User: The target is a LuxR C-terminal-related transcriptional regulator from Coriobacteriia.

Target sequence: MPVKSSATNHVPEAAEGPAPGAAPSVDDAAIDPEAHLADFAGRFSLTPRETEVLAAATADERPLKHVAADMGISLRVLQRHLTSLYQKTGTQSRVGLTKLFWE

Starting nanobody, numbered sequentially along the chain: QVQLQESGGGLVQAGGSLRLSCAASGSDLLPLSMGWYRQAPGKQRELLASIAIGGRIRYADSVKDRFTISRDNAKNTVYLQINSLKPEDTAVYYCNSRYLGYDYGLEDYWGQGTQVTVSS

This is the structural model for those sequences.
Amino acid sequence: MPVKSSATNHVPEAAEGPAPGAAPSVDDAAIDPEAHLADFAGRFSLTPRETEVLAAATADERPLKHVAADMGISLRVLQRHLTSLYQKTGTQSRVGLTKLFWE
Amino acid sequence: QVQLQESGGGLVQAGGSLRLSCAASGSDLLPLSMGWYRQAPGKQRELLASIAIGGRIRYADSVKDRFTISRDNAKNTVYLQINSLKPEDTAVYYCNSRYLGYDYGLEDYWGQGTQVTVSS
């Protein structure tokens, strides 16, 4: 696999400050938002698809219909993944999930 | 295996524009983020822009007025519009994608790079 680099060895640590149009700041969380997401996914044994939904649904307060459209899935599919997220994380709502993720 | 294919580089006069493209293949999942870096000879690779799966965009301060990142999730492709190019923008431009690994670690994948040369 010669073109797959071990990116963990040579990726410069980029500043992960808030991006334009970004979700709430990560100043209390990790300095690497992807690492925070990965740690959370491991903590609750999320699937890769559930992790995608978590990241998209907690990024901001867009209506879920818009989140689903931006992900290229139906609202019904998005809501099914959210239900699984609620069950795995012990939360009851998108607001609760978002508070737990950014806790 | 995830593979990244960059295109759109080339030679351009100062003040000009290019649109770089990077298509990811080899996974059914969306990457957690995709981004653009560049590396000039003798310098470290630097982050220019990234876009996360939730739509969060980040820019390096040095380019935020001139560069625009966007994505097309249906094609698993990220774009970088680079405007008002200066000779100091001459570099190899690399696409990066970050995926969640099976051990919940982050896995970064890199393209081979596309040369951008800005003549004065």

Expert: All structures and binding changes discussed here are computer predictions, not laboratory measurements.

User: What does L29D+L30F+L106V do to the nanobody?

Expert: Computed binding goes up, making this mutant the running best. In CDR1, Leu29 rests against the target's Pro48 and Glu52, whereas Asp29 only grazes Pro48, and Phe30 loses Leu30's backbone hydrogen bond to Glu52. In CDR3, Val106 keeps the target's Glu34 and Ala35 but gives up Ala38. The binder also shifts, and these lost contacts don't explain the gain.

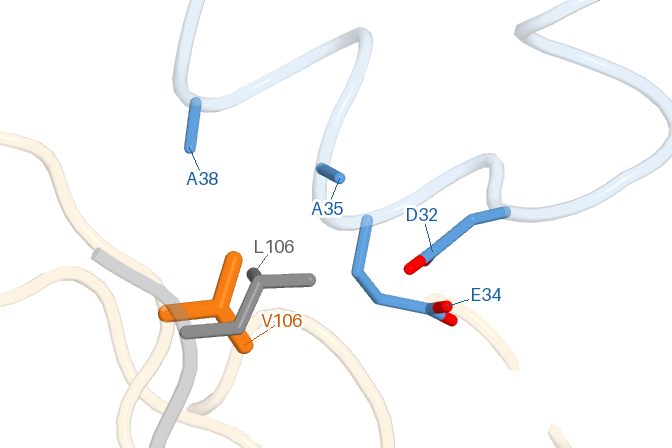
L106V near target Glu34, Ala35 and Ala38, with the old side chain gray, the new one orange and target residues blue. These views use one predicted model apiece and draw its polar contacts as dashes; the text goes by what most predictions agree on, which may be fewer bonds.

User: What about S33E+I53K+R58E on top of that?

Expert: The predicted effect is strongly negative, and no reliable binding arrangement emerges. In the running best, binder Ser33 hydrogen-bonds to target Glu34, while CDR2's Ile53 and Arg58 lie against target Glu52 and Pro33. Glutamates near Glu34 may be repelled, though the three mutations can't be judged separately.

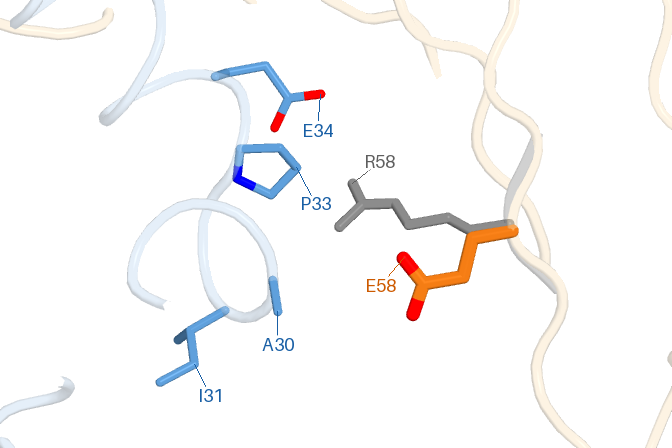
R58E overlaid on the earlier pose, near target Pro33 and Glu34.

User: And I53L+G54A+L100R?

Expert: Computed binding drops sharply, leaving the binder's placement uncertain. Beforehand, Ile53 meets target Glu52, Gly54 skims target Ala55, Ala56, Ala59 and Arg62, and CDR3's Leu100 covers target Ala38. A long, charged arginine may suit that small nonpolar spot poorly, but either CDR2 mutation could contribute.

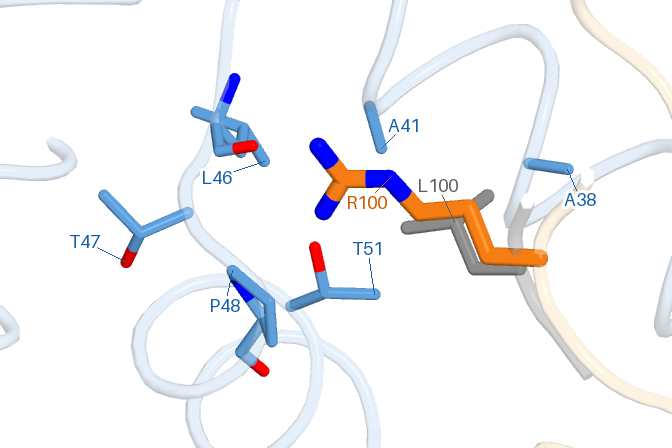
L100R overlaid on the earlier pose, near target Ala38, Ala41 and Thr51.

User: What happens with Y104G alone?

Expert: Computed binding goes far down, with no dependable pose. In CDR3, Tyr104 lies across the target's Ala41, Gly42 and Ser45 and hydrogen-bonds to the backbone of its Leu46. Such small residues probably let a flat ring come close, and glycine supplies neither ring nor hydroxyl.

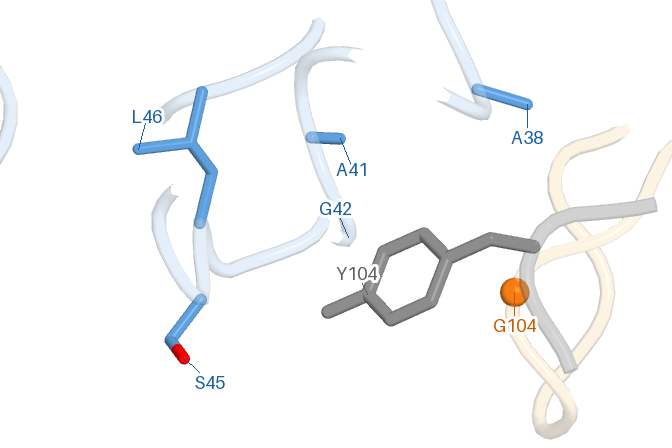
Y104G beside target Ala41, Gly42, Ser45 and Leu46.

User: How does L32Y fare?

Expert: It has a large negative predicted effect. Leu32, in CDR1, nestles against target Glu34 and Leu37, while the tyrosine mutant can't be placed with confidence. The space plausibly fits leucine but not a larger, rigid ring.

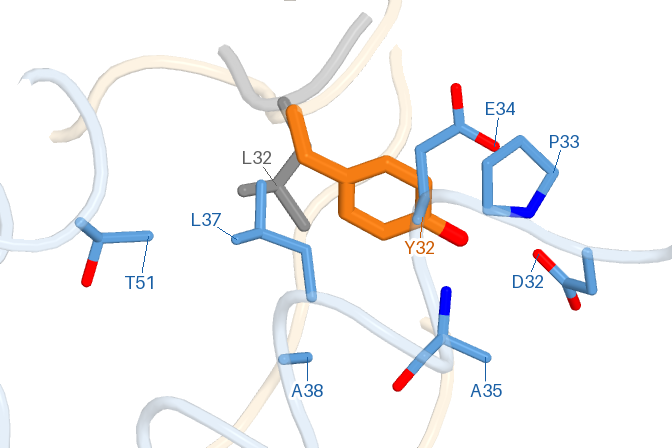
L32Y overlaid on the earlier pose, near target Glu34 and Leu37.

User: What does R58G do?

Expert: Computed binding goes down. The binder's Arg58 leans on target Pro33, whereas glycine makes no lasting contact and the binder moves. Losing that support, or making CDR2 more flexible, may account for the decline.

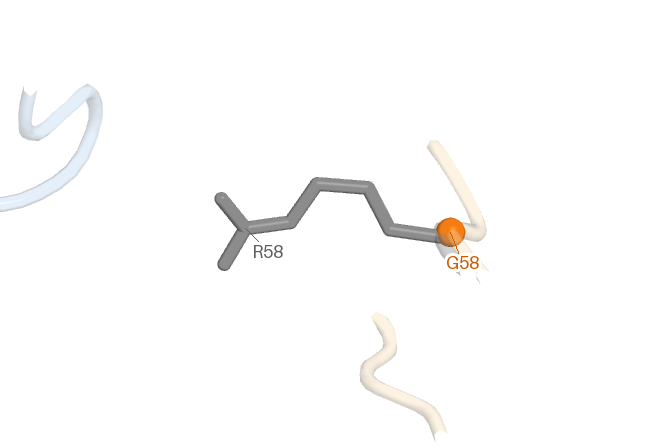
R58G with the old binder overlaid on the new pose and no target residue close enough to draw.

User: And F30L+V106L?

Expert: The predicted effect is roughly neutral, so the running best keeps Phe30 and Val106. Leu30 reaches target Glu52, where phenylalanine has no stable partner, and Leu106 adds target Ala38 to Glu34 and Ala35. The pose changes too, and the extra contact brings no clear net benefit.

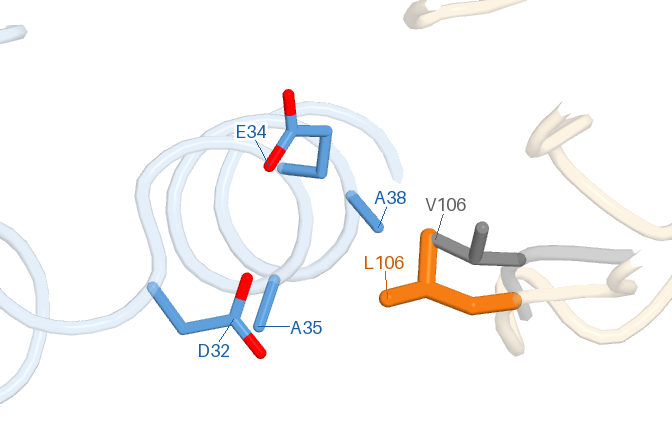
V106L beside target Glu34, Ala35 and Ala38.

User: What comes of L32S+G54L+R98K?

Expert: Computed binding falls steeply, and no trustworthy complex forms. In the running best, CDR3's Arg98 makes salt bridges to target Asp32 and Glu34. Lysine keeps the charge but lacks arginine's broad, forked tip, so it may not span both. Ser32 also offers less nonpolar surface to target Leu37, and Leu54 may crowd the target helix around Ala55. Any of these could be responsible.

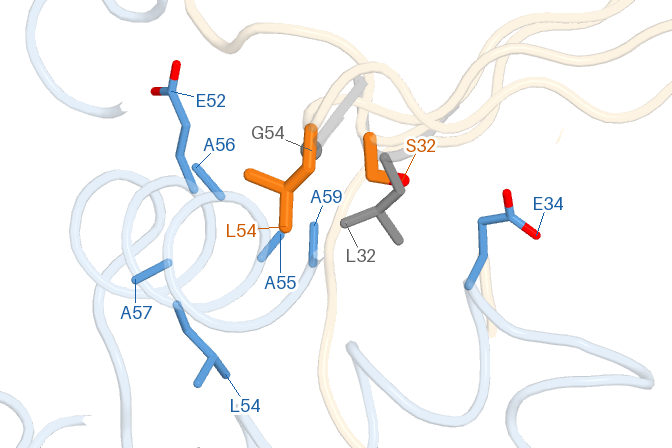
G54L and L32S overlaid on the earlier pose, near target Glu34, Ala55 and Ala56.

User: How about F30L+Y102R?

Expert: The predicted effect is positive, and both mutations join the running best. As the binder repositions, Leu30 gains a contact with target Glu52 that Phe30 lacks. Neither tyrosine nor arginine at CDR3 position 102 touches the target consistently. Added positive charge might suit this acidic surface, but neither mutation appears alone, so the credit stays with the pair.

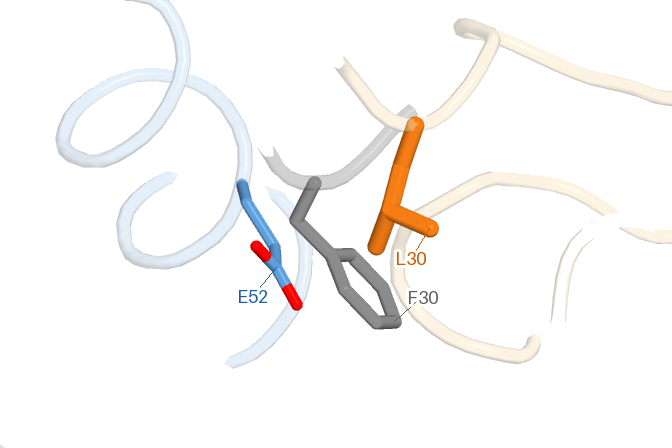
F30L beside target Glu52.

User: From there, what does Y104N do?

Expert: Computed binding goes down a long way. The binder moves, and Asn104 merely brushes target Ala38, Asp39 and Gly42, without tyrosine's close fit or its hydrogen bond to the target's Leu46 backbone. Together with Y104G, this suggests that the site needs the ring's reach and surface, which a short polar group can't supply.

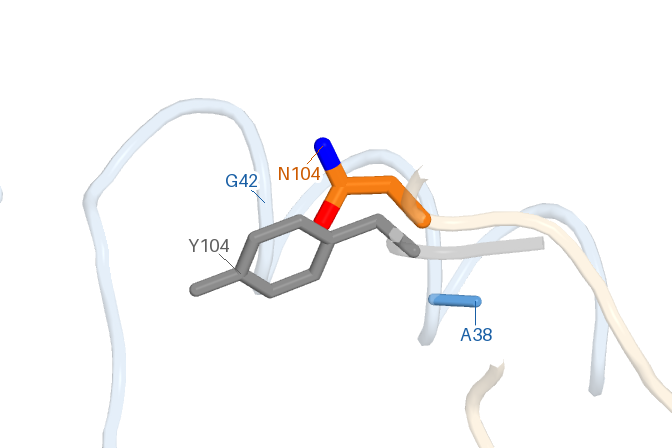
Y104N near target Ala38 and Gly42, with the old binder overlaid on the new pose.

User: And D29Y+R58K+L100P?

Expert: The predicted effect is heavily negative. Tyr29 adds target Arg49 to Asp29's contact with Pro48, Lys58 grazes target Ile31 instead of Ala30 and Pro33, and Pro100 trades target Ala38 for Pro48 while keeping Thr51. In the altered pose, CDR1 gains backbone hydrogen bonds to target Arg49 and Glu52, but Tyr104 loses its bond to target Leu46 and Val106 leaves target Ala35. Proline may distort CDR3, at a cost that the CDR1 gains don't cover.

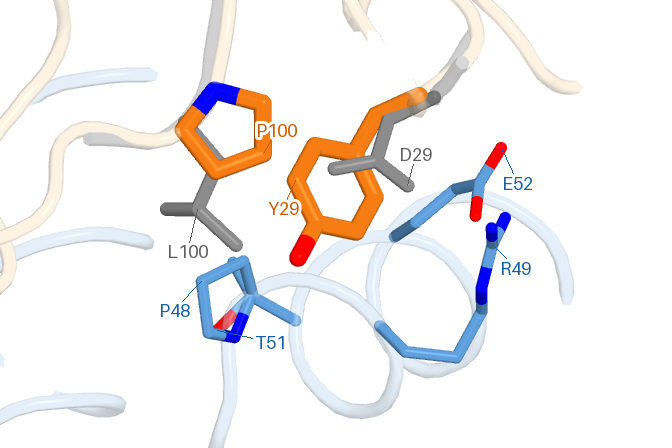
L100P and D29Y near target Pro48, Arg49 and Thr51, with the old binder overlaid on the new pose.

User: What is the result of I53R+G54L?

Expert: Computed binding plunges, and the mutant has no convincing placement. Ile53 otherwise sits against target Glu52, with Gly54 just reaching target Ala55, Ala56 and Arg62. Arginine could in principle pair with that glutamate, but two larger side chains may not fit so near the helix.

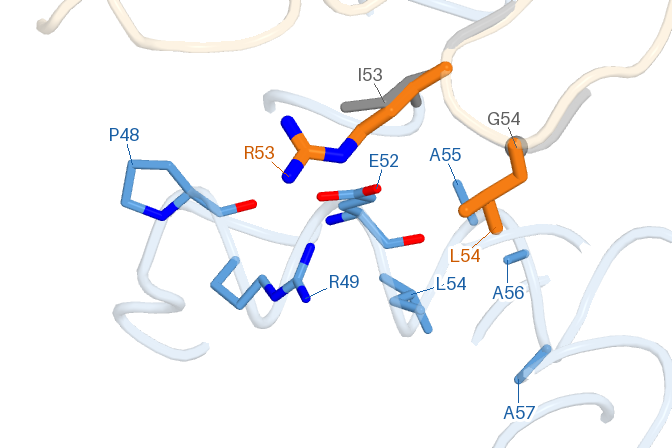
I53R and G54L overlaid on the earlier pose, near target Glu52, Ala55 and Ala56.

User: What about Y109L?

Expert: Its predicted effect is negative. Neither residue at this CDR3 position holds a steady contact with the target, yet the binder shifts: its Asp29 leaves target Pro48, and its Leu30 picks up Pro48 and Thr51. The contacts offer no clear explanation, though tyrosine may help support the loop's shape.

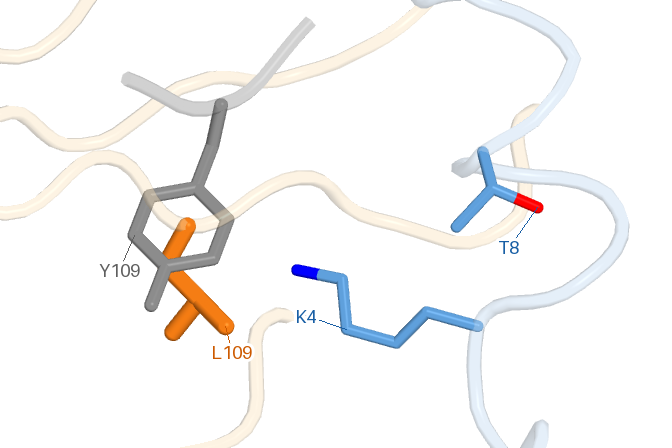
Y109L with target Lys4 and Thr8.

User: How does D29L+S33G+V106L turn out?

Expert: Computed binding goes down greatly. Leu29 loses target Pro48, and Gly33 lacks serine's hydrogen bond to target Glu34. Leu106 extends from target Ala35 to Glu34 and Ala38, and framework Arg45 reaches target Pro18 in the shifted pose, but binder Leu32 comes off Leu37. The missing serine hydroxyl is a plausible cause, although no mutant isolates it.

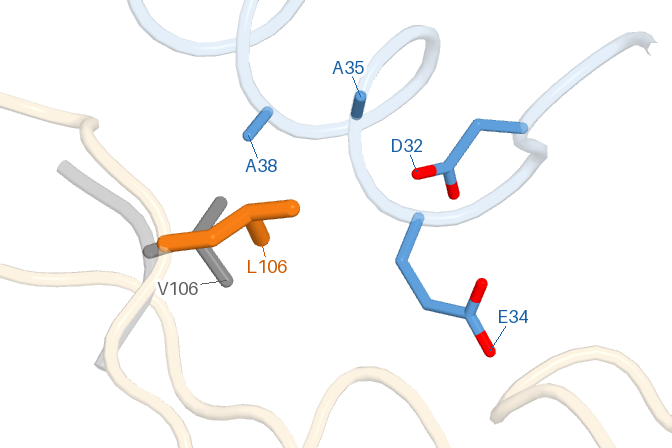
V106L near target Glu34, Ala35 and Ala38, with the old binder overlaid on the new pose.

User: And G54P+V106G+Y109N?

Expert: The predicted effect is very negative, with no well-defined complex. Proline restricts the backbone where Gly54 approaches target Ala55, and Gly106 removes the side chain that meets target Ala35. Asn109 replaces a tyrosine that, judging from Y109L, matters even without a steady contact. Their individual shares are unknown.

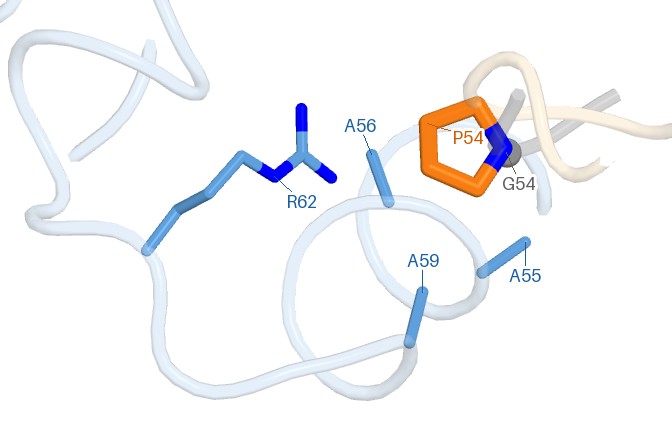
G54P overlaid on the earlier pose, near target Ala55, Ala56, Ala59 and Arg62.

User: What does R98Y+L100A give?

Expert: A large fall in computed binding, and no credible pose. Tyrosine can't reproduce Arg98's salt bridges to target Asp32 and Glu34, and alanine has much less reach than Leu100 toward target Ala38 and Thr51. CDR3 probably loses charge pairing and nonpolar contact together.

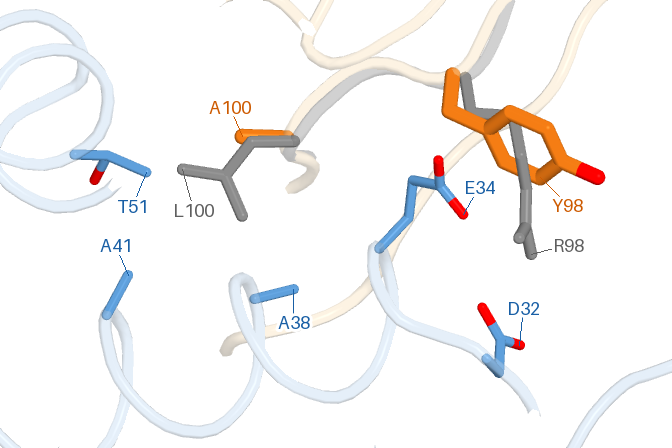
R98Y and L100A overlaid on the earlier pose, near target Asp32, Glu34, Ala38 and Thr51.

User: How about G54S?

Expert: Computed binding goes up, and Ser54 enters the running best. Where glycine only skims the target helix, serine settles against its Ala55. The binder adjusts, and its Arg58 gains a salt bridge to target Glu34. A small side chain seems to fill a gap here. Alanine is small too, but appears only alongside other mutations, so its own effect is unknown.

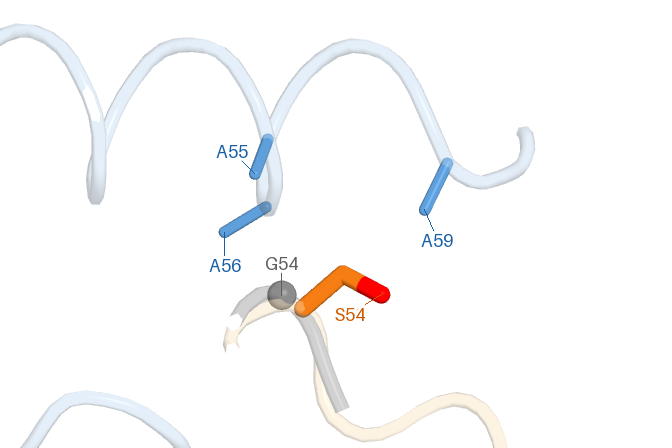
G54S beside target Ala55, Ala56 and Ala59.

User: What does L32Y do in this background?

Expert: The predicted effect is again strongly negative. Binder Leu32 still fits against target Glu34 and Leu37, and with tyrosine the pose is once more unresolved. The same result in two backgrounds supports the inference that space here is limited.

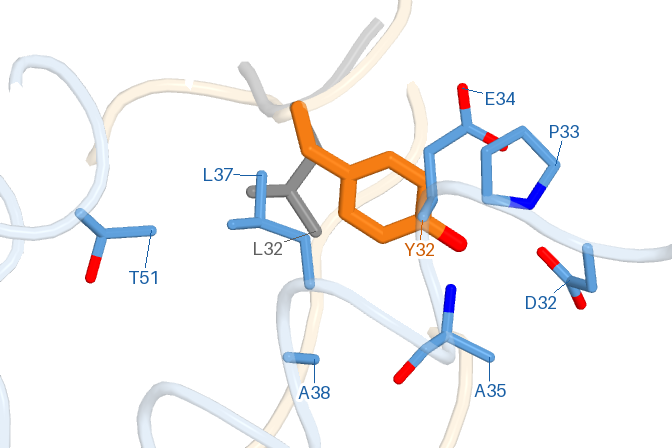
L32Y overlaid on the preceding design's pose, near target Glu34, Leu37 and Ala38.

User: Which design is best overall, and what does this target want?

Expert: The best is the G54S mutant, whose computed binding is far above the starting nanobody's and whose interface is confidently predicted. It carries L29D+G54S+Y102R+L106V, with position 30 back at leucine.

Final sequence: QVQLQESGGGLVQAGGSLRLSCAASGSDDLPLSMGWYRQAPGKQRELLASIAISGRIRYADSVKDRFTISRDNAKNTVYLQINSLKPEDTAVYYCNSRYLGRDYGVEDYWGQGTQVTVSS

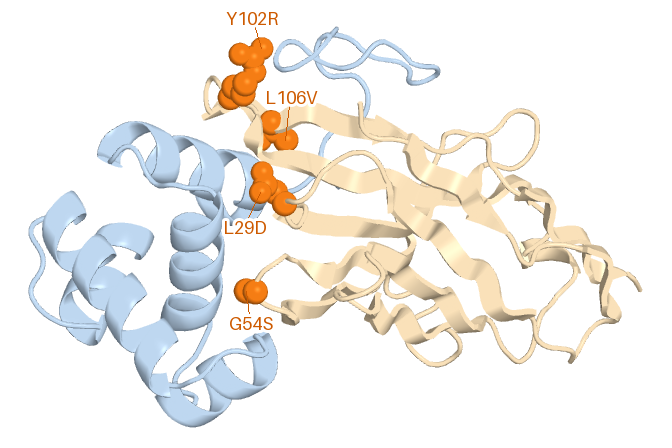
The whole final complex, with the target pale blue, the binder pale orange and side chains that differ from the start as orange spheres.

The predictions favor a binder that meets the target's acidic Asp32 and Glu34 with positive charge and hydrogen bonds. Binder Arg98 pairs with both, while Ser33 and Arg58 also engage Glu34. Along the same target helix, they favor aliphatic side chains: binder Leu32 on Leu37, Leu100 on Ala38 and Val106 on Ala35. Binder Tyr104 adds a ring over target Ala41, Gly42 and Ser45 and a hydrogen bond to the Leu46 backbone.

On the target's stretch from Pro48 to Ala55, the favored binder places Asp29 against Pro48, Leu30 and Ile53 against Glu52, and a small serine at 54 against Ala55. The final model also pairs binder Asp103 with target Lys4 and sets framework Trp110 against target His10 and Val11, though no mutant probes either.

Single mutations give the clearest guidance: the predictions favor keeping Leu32, Ser54, Arg58, Tyr104 and Tyr109, and especially disfavor tyrosine at binder position 32 or a small residue at 104. More tentatively, since these come only in combinations, they disfavor acidic residues at binder positions 33 and 58, leucine or proline at 54, and replacing Ile53, Arg98 or Leu100.